The target is a non-heme iron oxygenase ferredoxin subunit from Pseudomonadota.

Target sequence: MNWTRIAAVDEVEDDAGMPFKLDGRDLALFRSGGEFFAADNVCTHQYALLTDGYVEDGCVECPLHQAQFDLRTGEPRCAPATQPIRIYPVKVEDEAVYVAVE

Starting nanobody, numbered sequentially along the chain: QVKLEESGGGLVQAGGSLRLSCAASERNENFVTFAWFRQAPGAEREFVAVISWRHGSSYYADSVKGRFTISRDNAKVTVYLQMNNLKREDTAVYFCAVLVRLGGRGRGPTEDYWGQGTQVTVSS

This is the structural model for those sequences.
């Protein structure tokens, strides 16, 4: 498992996300409730980016159709989303956030 | 009512380059994303690229990754699509779209607005 440093802990606002690229992937790093999550940044309906969405209670709302995804599991919480988003391992060490894509 | 005007389409030989522009009729603090879609004759409209208005981050369809670049100029309220190494399969009408949040809050419903399209034809 190859960990990559993405950001300092204080670079990510609570209840928000920041986009990043890793190994050619378009990803997002979210913070909610002091906890960090990493996911694909593209909404399953394509031309919406989840870092433009609303983050609350460990969930991100896609700006296109208000589809909601659980940031811990990637599972949709209700219609209209029917397919999950991919979630990636995250760890915090030395006040920095690391993500692994494998 | 946001109006989008695409320009820059035309005829280009395979391997060539073309730059599309999409100008919005007004500045709007509630712009979320701009995107390019395309539609070839007899096909369904397909996603090409998207850019976050606020963050500037972008995402591309696999078929155009590495060849196309979406960018924005916030001051001119304009989005661009730089298309390099064009192939015959890139021939299509290209549409610009903008996603706008209603009500001016960081949450809530959005509505999309579409341009009329600009033709790109890639010859052999």
């Amino acid at each position: 498992m190859n960990w990559t440093r993405i950001a300092a802990v204080d670079e990510v606002e609570d209840d928000a996300g920041m986009p990043f690229k890793l190994d050619g992937r378009d990803l997002a790093l979210f913070r909610s409730g002091g906890e960090f999550f990493a996911a694909d940044n593209v909404c399953t309906h394509q031309y919406a980016l989840l870092t433009d969405g609303y983050v609350e209670d460990g969930c991100v709302e896609c700006p296109l159709h208000q589809a909601q995804f659980d940031l811990r599991t990637g599972e949709p919480r209700c219609a209209p989303a029917t397919q999950p988003i991919r979630i990636y391992p995250v760890k915090v060490e030395d006040e920095a956030v690391y993500v692994a894509v494998e | 009512q946001v109006k989008l005007e695409e320009s820059g389409g035309g005829l280009v030989q395979a391997g060539g380059s073309l730059r599309l522009s999409c100008a919005a009729s007004e500045r709007n603090e509630n712009f979320v994303t701009f995107a390019w879609f395309r539609q070839a004759p007899g096909a369904e409209r397909e996603f090409v690229a998207v850019i976050s208005w606020r963050h500037g981050s972008s995402y591309y369809a696999d078929s155009v990754k590495g060849r196309f670049t979406i960018s924005r100029d916030n001051a001119k309220v304009t989005v661009y699509l730089q298309m390099n190494n064009l192939k015959r399969e890139d021939t299509a009408v290209y549409f610009c779209a903008v996603l706008v949040r209603l009500g001016g809050r960081g949450r809530g419903p959005t509505e999309d607005y579409w341009g009329q399209g600009t033709q790109v034809t890639v010859s052999s």

All structures and binding outcomes here are computed rather than measured.

## Trial 1

Val50His, Ser58Lys, Leu99Tyr and Thr110Pro alter the starting nanobody, our first parent. Val50 rests on target Tyr47, Ser58 grazes target Lys21 and Asp26, Leu99 contacts target Pro63 and Leu64, and Thr110 hydrogen-bonds to Pro63's backbone.

Compared with the parent, this binder shows a predicted loss of affinity and is dropped. No reliable binding arrangement emerges, so the cause is unclear.

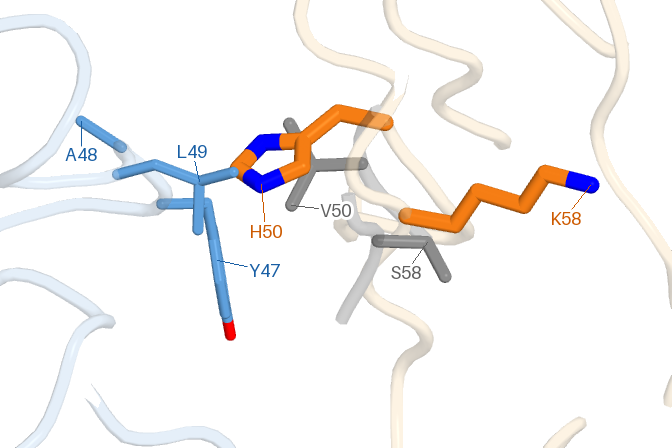
Val50His and Ser58Lys near target Tyr47, Ala48 and Leu49, with old side chains gray, new ones orange and target residues blue. Each close-up shows one of several predicted models, with close polar atoms joined by dashes; the text counts only contacts that most of the models share.

## Trial 2

Thr33Met replaces a CDR1 residue that only brushes target Tyr47 and Asp52.

The mutant should bind more avidly and becomes the parent. Met33 packs against target Ala48, suggesting that a longer nonpolar side chain fills available space, although binder Val50 and Tyr59 lose some packing.

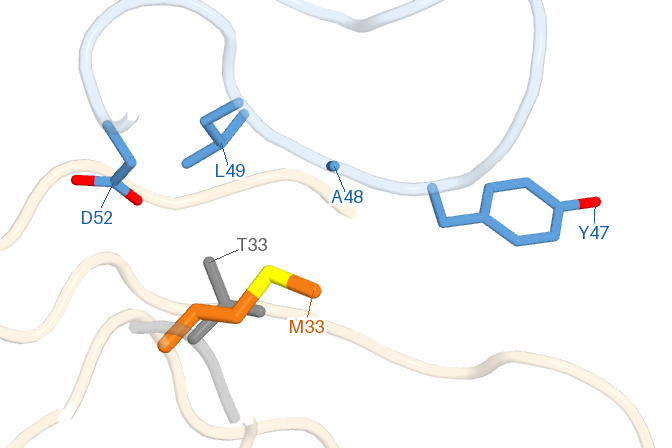
Thr33Met near target Tyr47, Ala48, Leu49 and Asp52.

## Trial 3

Met33Glu, His55Asn, Tyr59Leu and Thr110Ser come together. Met33 touches target Ala48, His55 target Pro19 and Thr51, Tyr59 target Val42, and Thr110 the target backbone.

For binding, the set is predicted to be harmful, so the parent stays. Glu33 adds contacts but brings negative charge near target Asp52, while Asn55 disengages. Either could outweigh a new salt bridge from binder Arg54 to that aspartate.

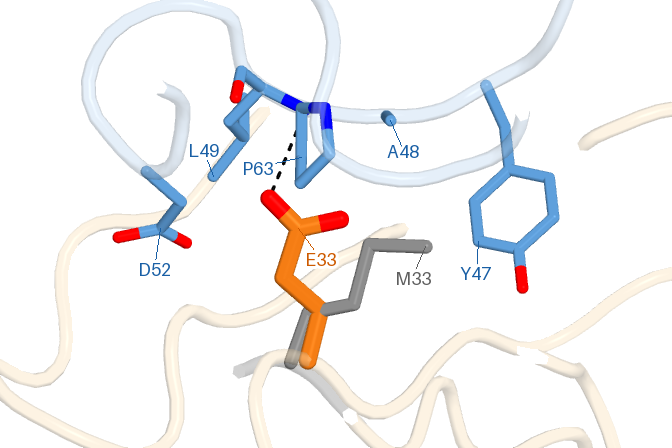
Met33Glu near target Ala48, Leu49 and Asp52.

## Trial 4

His55Phe changes a CDR2 ring that lies on target Pro19 and Thr51 and hydrogen-bonds to the latter's backbone. Gly106Ala changes a CDR3 residue skimming target Tyr54.

The double mutant shows a predicted gain in affinity and becomes the parent. Phe55 keeps the packing without the hydrogen bond, and Ala106 settles against Tyr54. Better nonpolar contact is plausible, but their contributions cannot be separated.

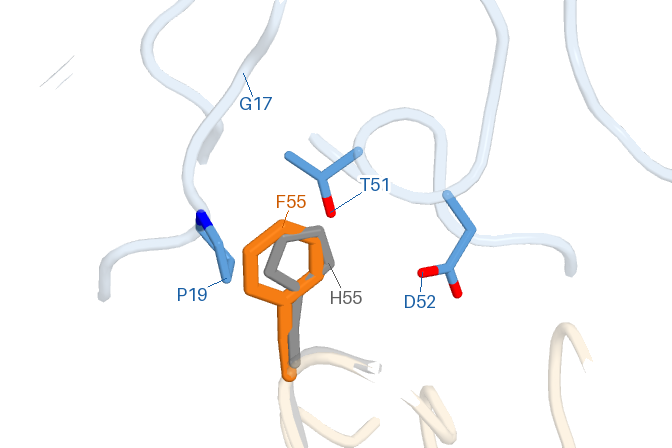
His55Phe near target Gly17, Pro19 and Thr51.

## Trial 5

Val50Tyr and Ser57Phe enlarge CDR2 residues touching target Tyr47 and Leu49, and target Pro19, respectively. Ala106Gly removes the methyl against target Tyr54, and Asp112Glu lengthens a residue without steady contact.

This mutant should bind more avidly, and all four mutations carry forward. Tyr50 covers target Tyr47 through Leu49, hydrogen-bonding to Leu49's backbone and to target Asp52. Phe57 spans target Pro19, Phe20, Lys21, Asp26 and Leu49. Glu112 hydrogen-bonds to target Tyr47 and touches Leu64, while binder Ser58 and Tyr59 gain hydrogen bonds. Greater reach probably helps, though no single mutation can claim the gain.

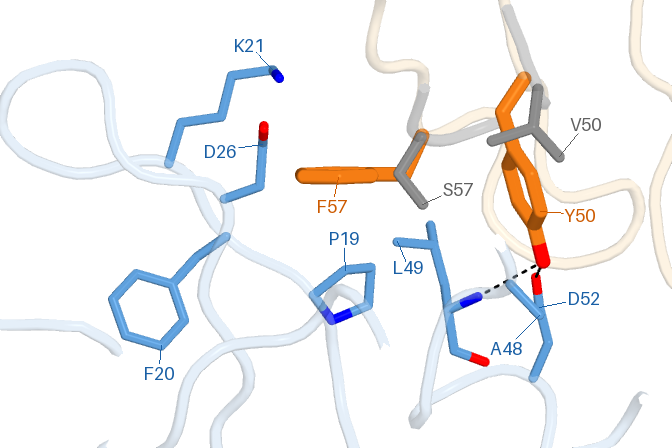
Ser57Phe and Val50Tyr near target Pro19, Phe20, Lys21, Leu49 and Asp52.

## Trial 6

Leu102Gln changes a CDR3 residue with no lasting target contact.

For binding, it is predicted to be essentially inconsequential, and the parent stays. Gln102 also remains uninvolved, which likely explains the tolerance.

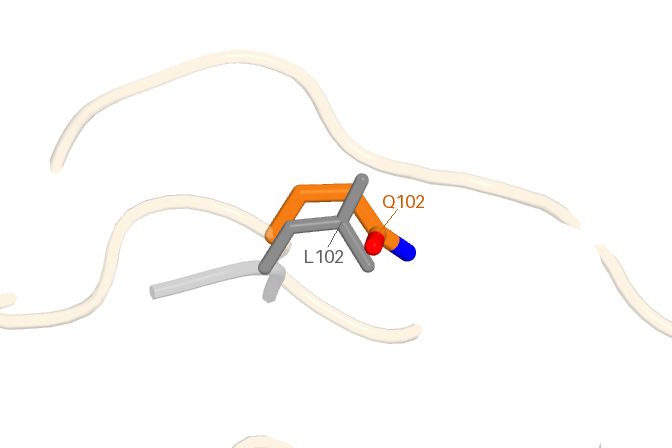
Leu102Gln, with no target residue close enough to draw.

## Trial 7

Phe55Leu removes the ring on target Met18, Pro19 and Thr51. Arg101Ile, Thr110His and Glu112Leu replace CDR3 residues hydrogen-bonded to target Asp52, Pro63 and Tyr47, respectively.

Against the parent, this binder shows a large predicted loss of affinity and is discarded. Leu55 misses Met18. His110 keeps its hydrogen bond, but Ile101 and Leu112 offer only packing, apparently a poor substitute.

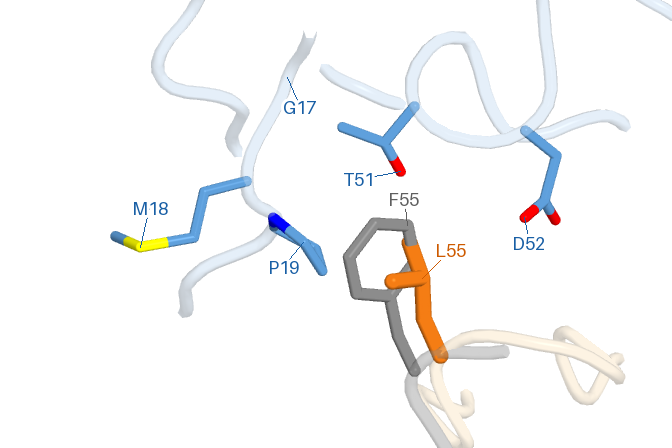
Phe55Leu near target Met18, Pro19 and Thr51.

## Trial 8

Tyr50Trp and Phe57Arg replace the rings flanking target Leu49. Arg101Gly and Thr110Phe replace residues bonded to the target backbone at Asp52 and Pro63.

The mutant should bind far less avidly, so the parent stays. Its placement is too uncertain to assign contacts, though none of the new side chains can readily imitate its predecessor.

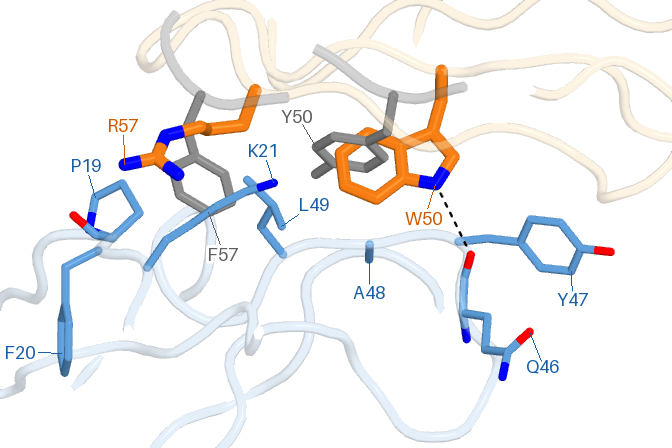
Phe57Arg and Tyr50Trp near target Pro19, Lys21, Tyr47 and Leu49.

## Trial 9

Met33Thr, Phe55His, Phe57Ser and Glu112Asp restore starting residues. Met33 and Glu112 currently touch target Tyr47, and both phenylalanines touch target Pro19.

For binding, these reversions are predicted to be very harmful and are dropped. No dependable complex emerges. Only Tyr50 still differs from the start, so it seems insufficient alone.

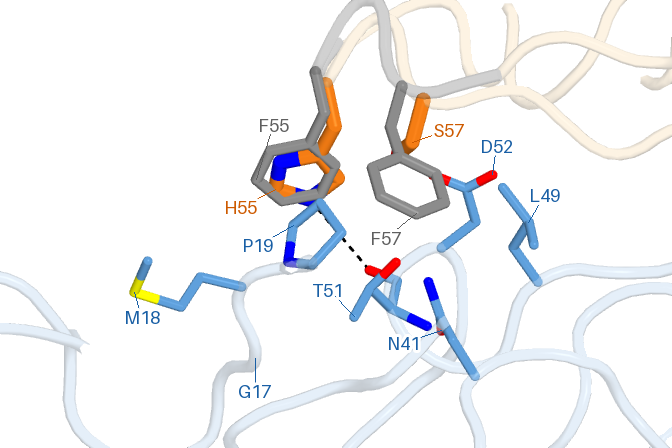
Phe57Ser and Phe55His near target Met18, Pro19, Leu49 and Thr51.

## Trial 10

Ser52Asp and Ser58Thr change residues hydrogen-bonded to target Asp52 and Lys21. Phe55His and Leu99Gly change residues covering target Pro19 and Pro63.

Compared with the parent, which stays, this binder shows a steep predicted loss of affinity. His55, Thr58 and Gly99 all disengage. The binder's new Asp52 faces the target's Asp52, probably exchanging a hydrogen bond for repulsion.

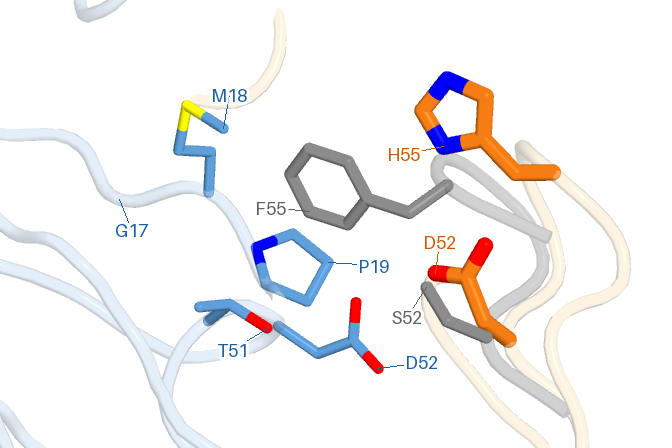
Phe55His and Ser52Asp near target Pro19, Thr51 and Asp52.

## Trial 11

Met33Asn and Tyr50Val shrink residues on target Tyr47, Phe57Ser removes the ring across target Pro19 through Lys21, and Thr110Leu removes the hydroxyl beside target Pro63.

The mutant should bind much less avidly and is set aside. Asn33 scarcely reaches the target, Val50 keeps only Leu49, Ser57 only Pro19, and Leu110 packs without hydrogen bonding. The thinner interface likely explains the loss.

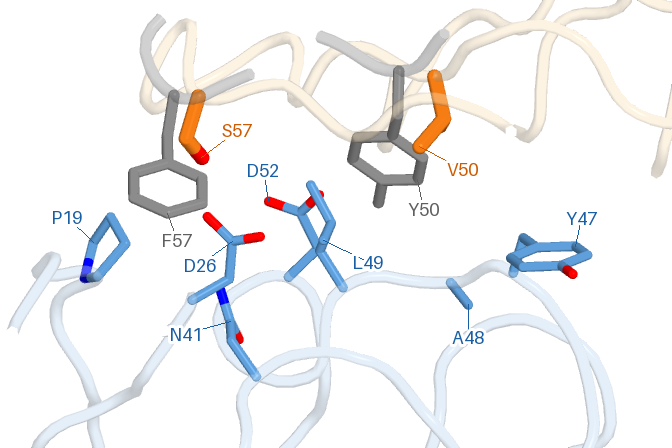
Phe57Ser and Tyr50Val near target Pro19, Tyr47, Leu49 and Asp52.

## Trial 12

Tyr50Ile, Phe57Asp and Tyr59Ile replace the three rings around target Leu49. Arg107Glu reverses a charge paired with target Glu56.

For binding, the combination is predicted to be harmful, and the parent stays. The isoleucines pack but lack the tyrosines' hydrogen bonds. Asp57 approaches target Asp26, and Glu107 loses the salt bridge, suggesting that acids suit neither spot.

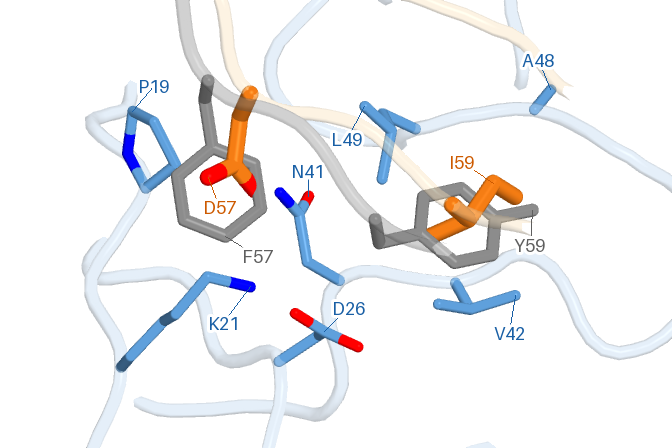
Phe57Asp and Tyr59Ile near target Pro19, Asp26, Val42 and Leu49.

## Trial 13

Ser58Asp changes a residue whose backbone bonds to target Lys21. Tyr59Ile changes one that packs on target Asp26, Val42 and Leu49 and hydrogen-bonds to target Tyr47's backbone.

This binder shows a predicted loss of affinity and is dropped. Asp58 adds a salt bridge to Lys21 and Ile59 keeps the packing, but Tyr47 loses its hydrogen bonds from binder positions 59 and 112. The new charge pair apparently cannot compensate.

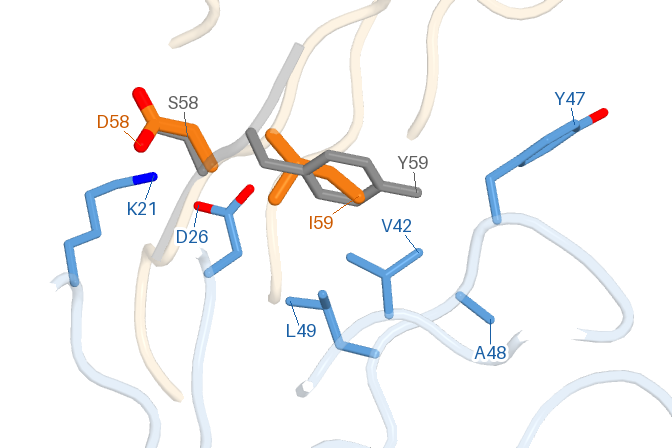
Tyr59Ile and Ser58Asp near target Lys21, Asp26, Val42 and Tyr47.

## Trial 14

Tyr50Leu and Ser52Thr alter partners of target Asp52, Tyr59Gln alters one of target Tyr47, and Gly106Arg enlarges a residue grazing target Gly53 and Tyr54.

The mutant should bind far less avidly, leaving the parent in place. Losing both tyrosines may matter, but without a trustworthy complex this remains a guess.

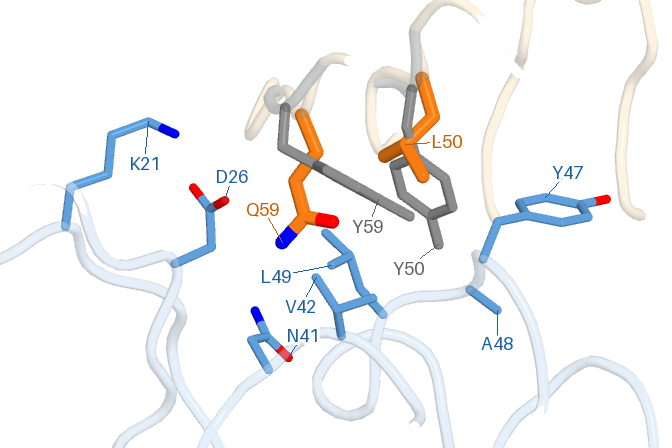
Tyr59Gln and Tyr50Leu, laid onto the parent's pose, near target Val42, Tyr47 and Leu49.

## Trial 15

Phe57Ser removes the ring spanning target Pro19 to Lys21, and Leu99Asp puts a charge against target Pro63 and Leu64.

For binding, the pair is predicted to be harmful and is discarded. Ser57 retains only Pro19 and Asp99 only Leu64. Binder Ser58 and Tyr59 also lose their hydrogen bonds, hinting that Phe57 steadies its neighbors.

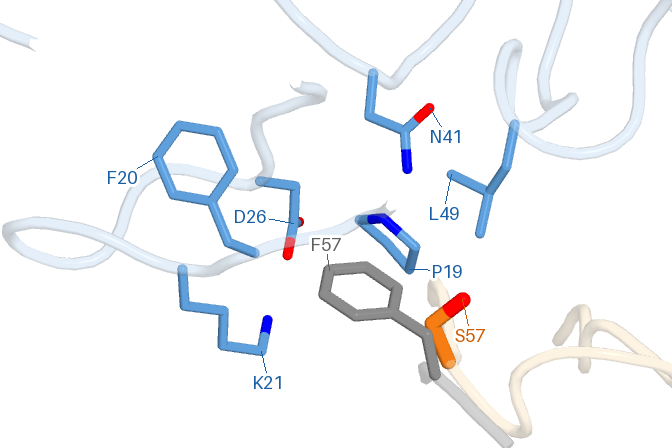
Phe57Ser near target Pro19, Phe20, Lys21 and Asp26.

## Trial 16

Phe55Ala and Phe57Leu replace both rings on target Pro19. Leu99Ile reshapes the contact with target Pro63 and Leu64, and Gly106Thr adds bulk near target Tyr54.

Relative to the parent, which stays, this binder shows a large predicted loss of affinity. Ala55 loses contact, Leu57 reaches only Pro19 and Leu49, Ile99 misses Pro63, and Thr106 merely skims Tyr54. Size and shape seem to matter beyond hydrophobicity.

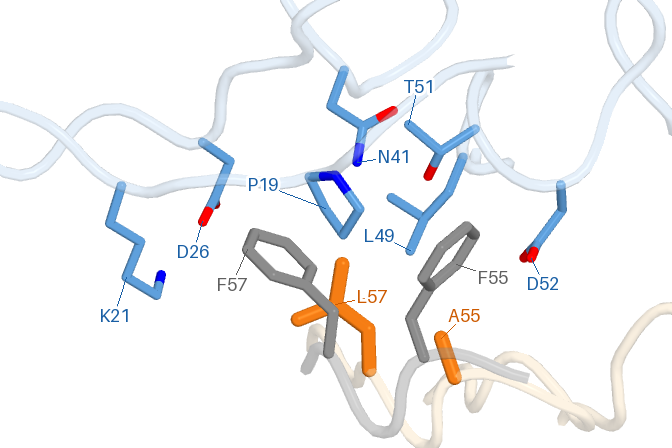
Phe57Leu and Phe55Ala near target Pro19, Leu49 and Thr51.

## Trial 17

Val32Arg replaces a small CDR1 side chain packed against target Asp52.

The mutant should bind far less avidly and is dropped. Arg32 hydrogen-bonds to the backbone of target Asp52 and Gly53, but binder Tyr50, Ser58 and Tyr59 each lose a contact. Accommodating the long arginine may shift CDR2.

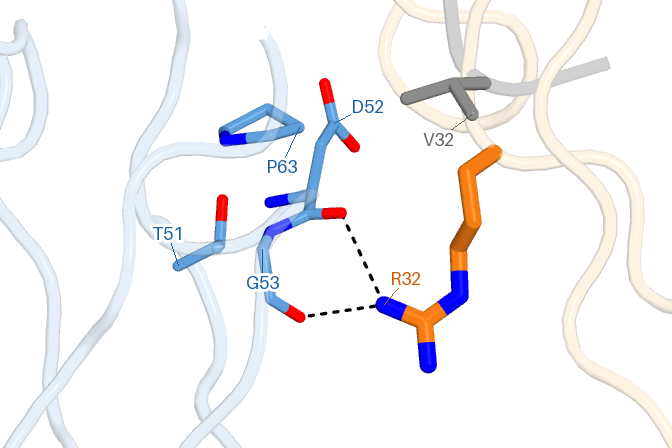
Val32Arg near target Thr51, Asp52, Gly53 and Pro63.

## What the target wants

The best design comes from trial 5, carries Thr33Met, Val50Tyr, His55Phe, Ser57Phe and Asp112Glu, and is predicted to bind far better than the start.

Final sequence: QVKLEESGGGLVQAGGSLRLSCAASERNENFVMFAWFRQAPGAEREFVAYISWRFGFSYYADSVKGRFTISRDNAKVTVYLQMNNLKREDTAVYFCAVLVRLGGRGRGPTEEYWGQGTQVTVSS

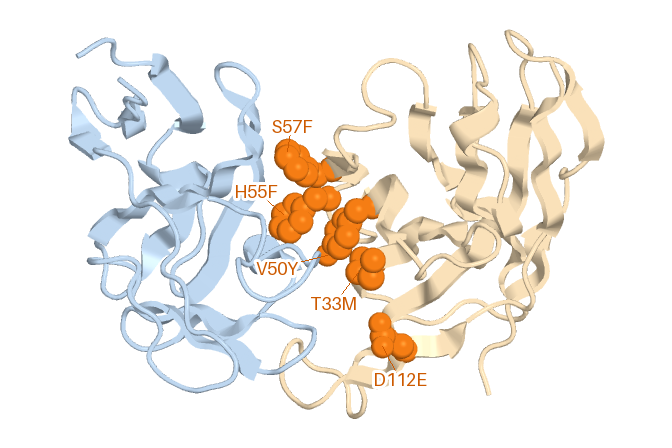
The final complex, with the target pale blue, the binder pale orange and side chains that differ from the start as orange spheres.

The predictions favor an aromatic CDR2: Phe55 and Phe57 around target Pro19, and Tyr50 and Tyr59 packing on target Leu49 while hydrogen-bonding nearby. Binder Met33, Phe37 and Phe47 gather around target Tyr47, which Glu112 hydrogen-bonds. Beside target Asp52, they favor a compact valine at binder position 32 and a serine at 52. In CDR3, Leu99 covers target Pro63 and Leu64, Arg101 and Thr110 bond to the target backbone, and Arg107 pairs with target Glu56. Binder position 102 appears tolerant.

The predictions disfavor shrinking the CDR2 rings, trading hydrogen bonds for packing alone, placing acids near target Asp26, Asp52 or Glu56, and putting arginine at binder position 32. Most of these preferences rest on combined mutations, so only the effects of Thr33Met, Leu102Gln and Val32Arg are seen in isolation.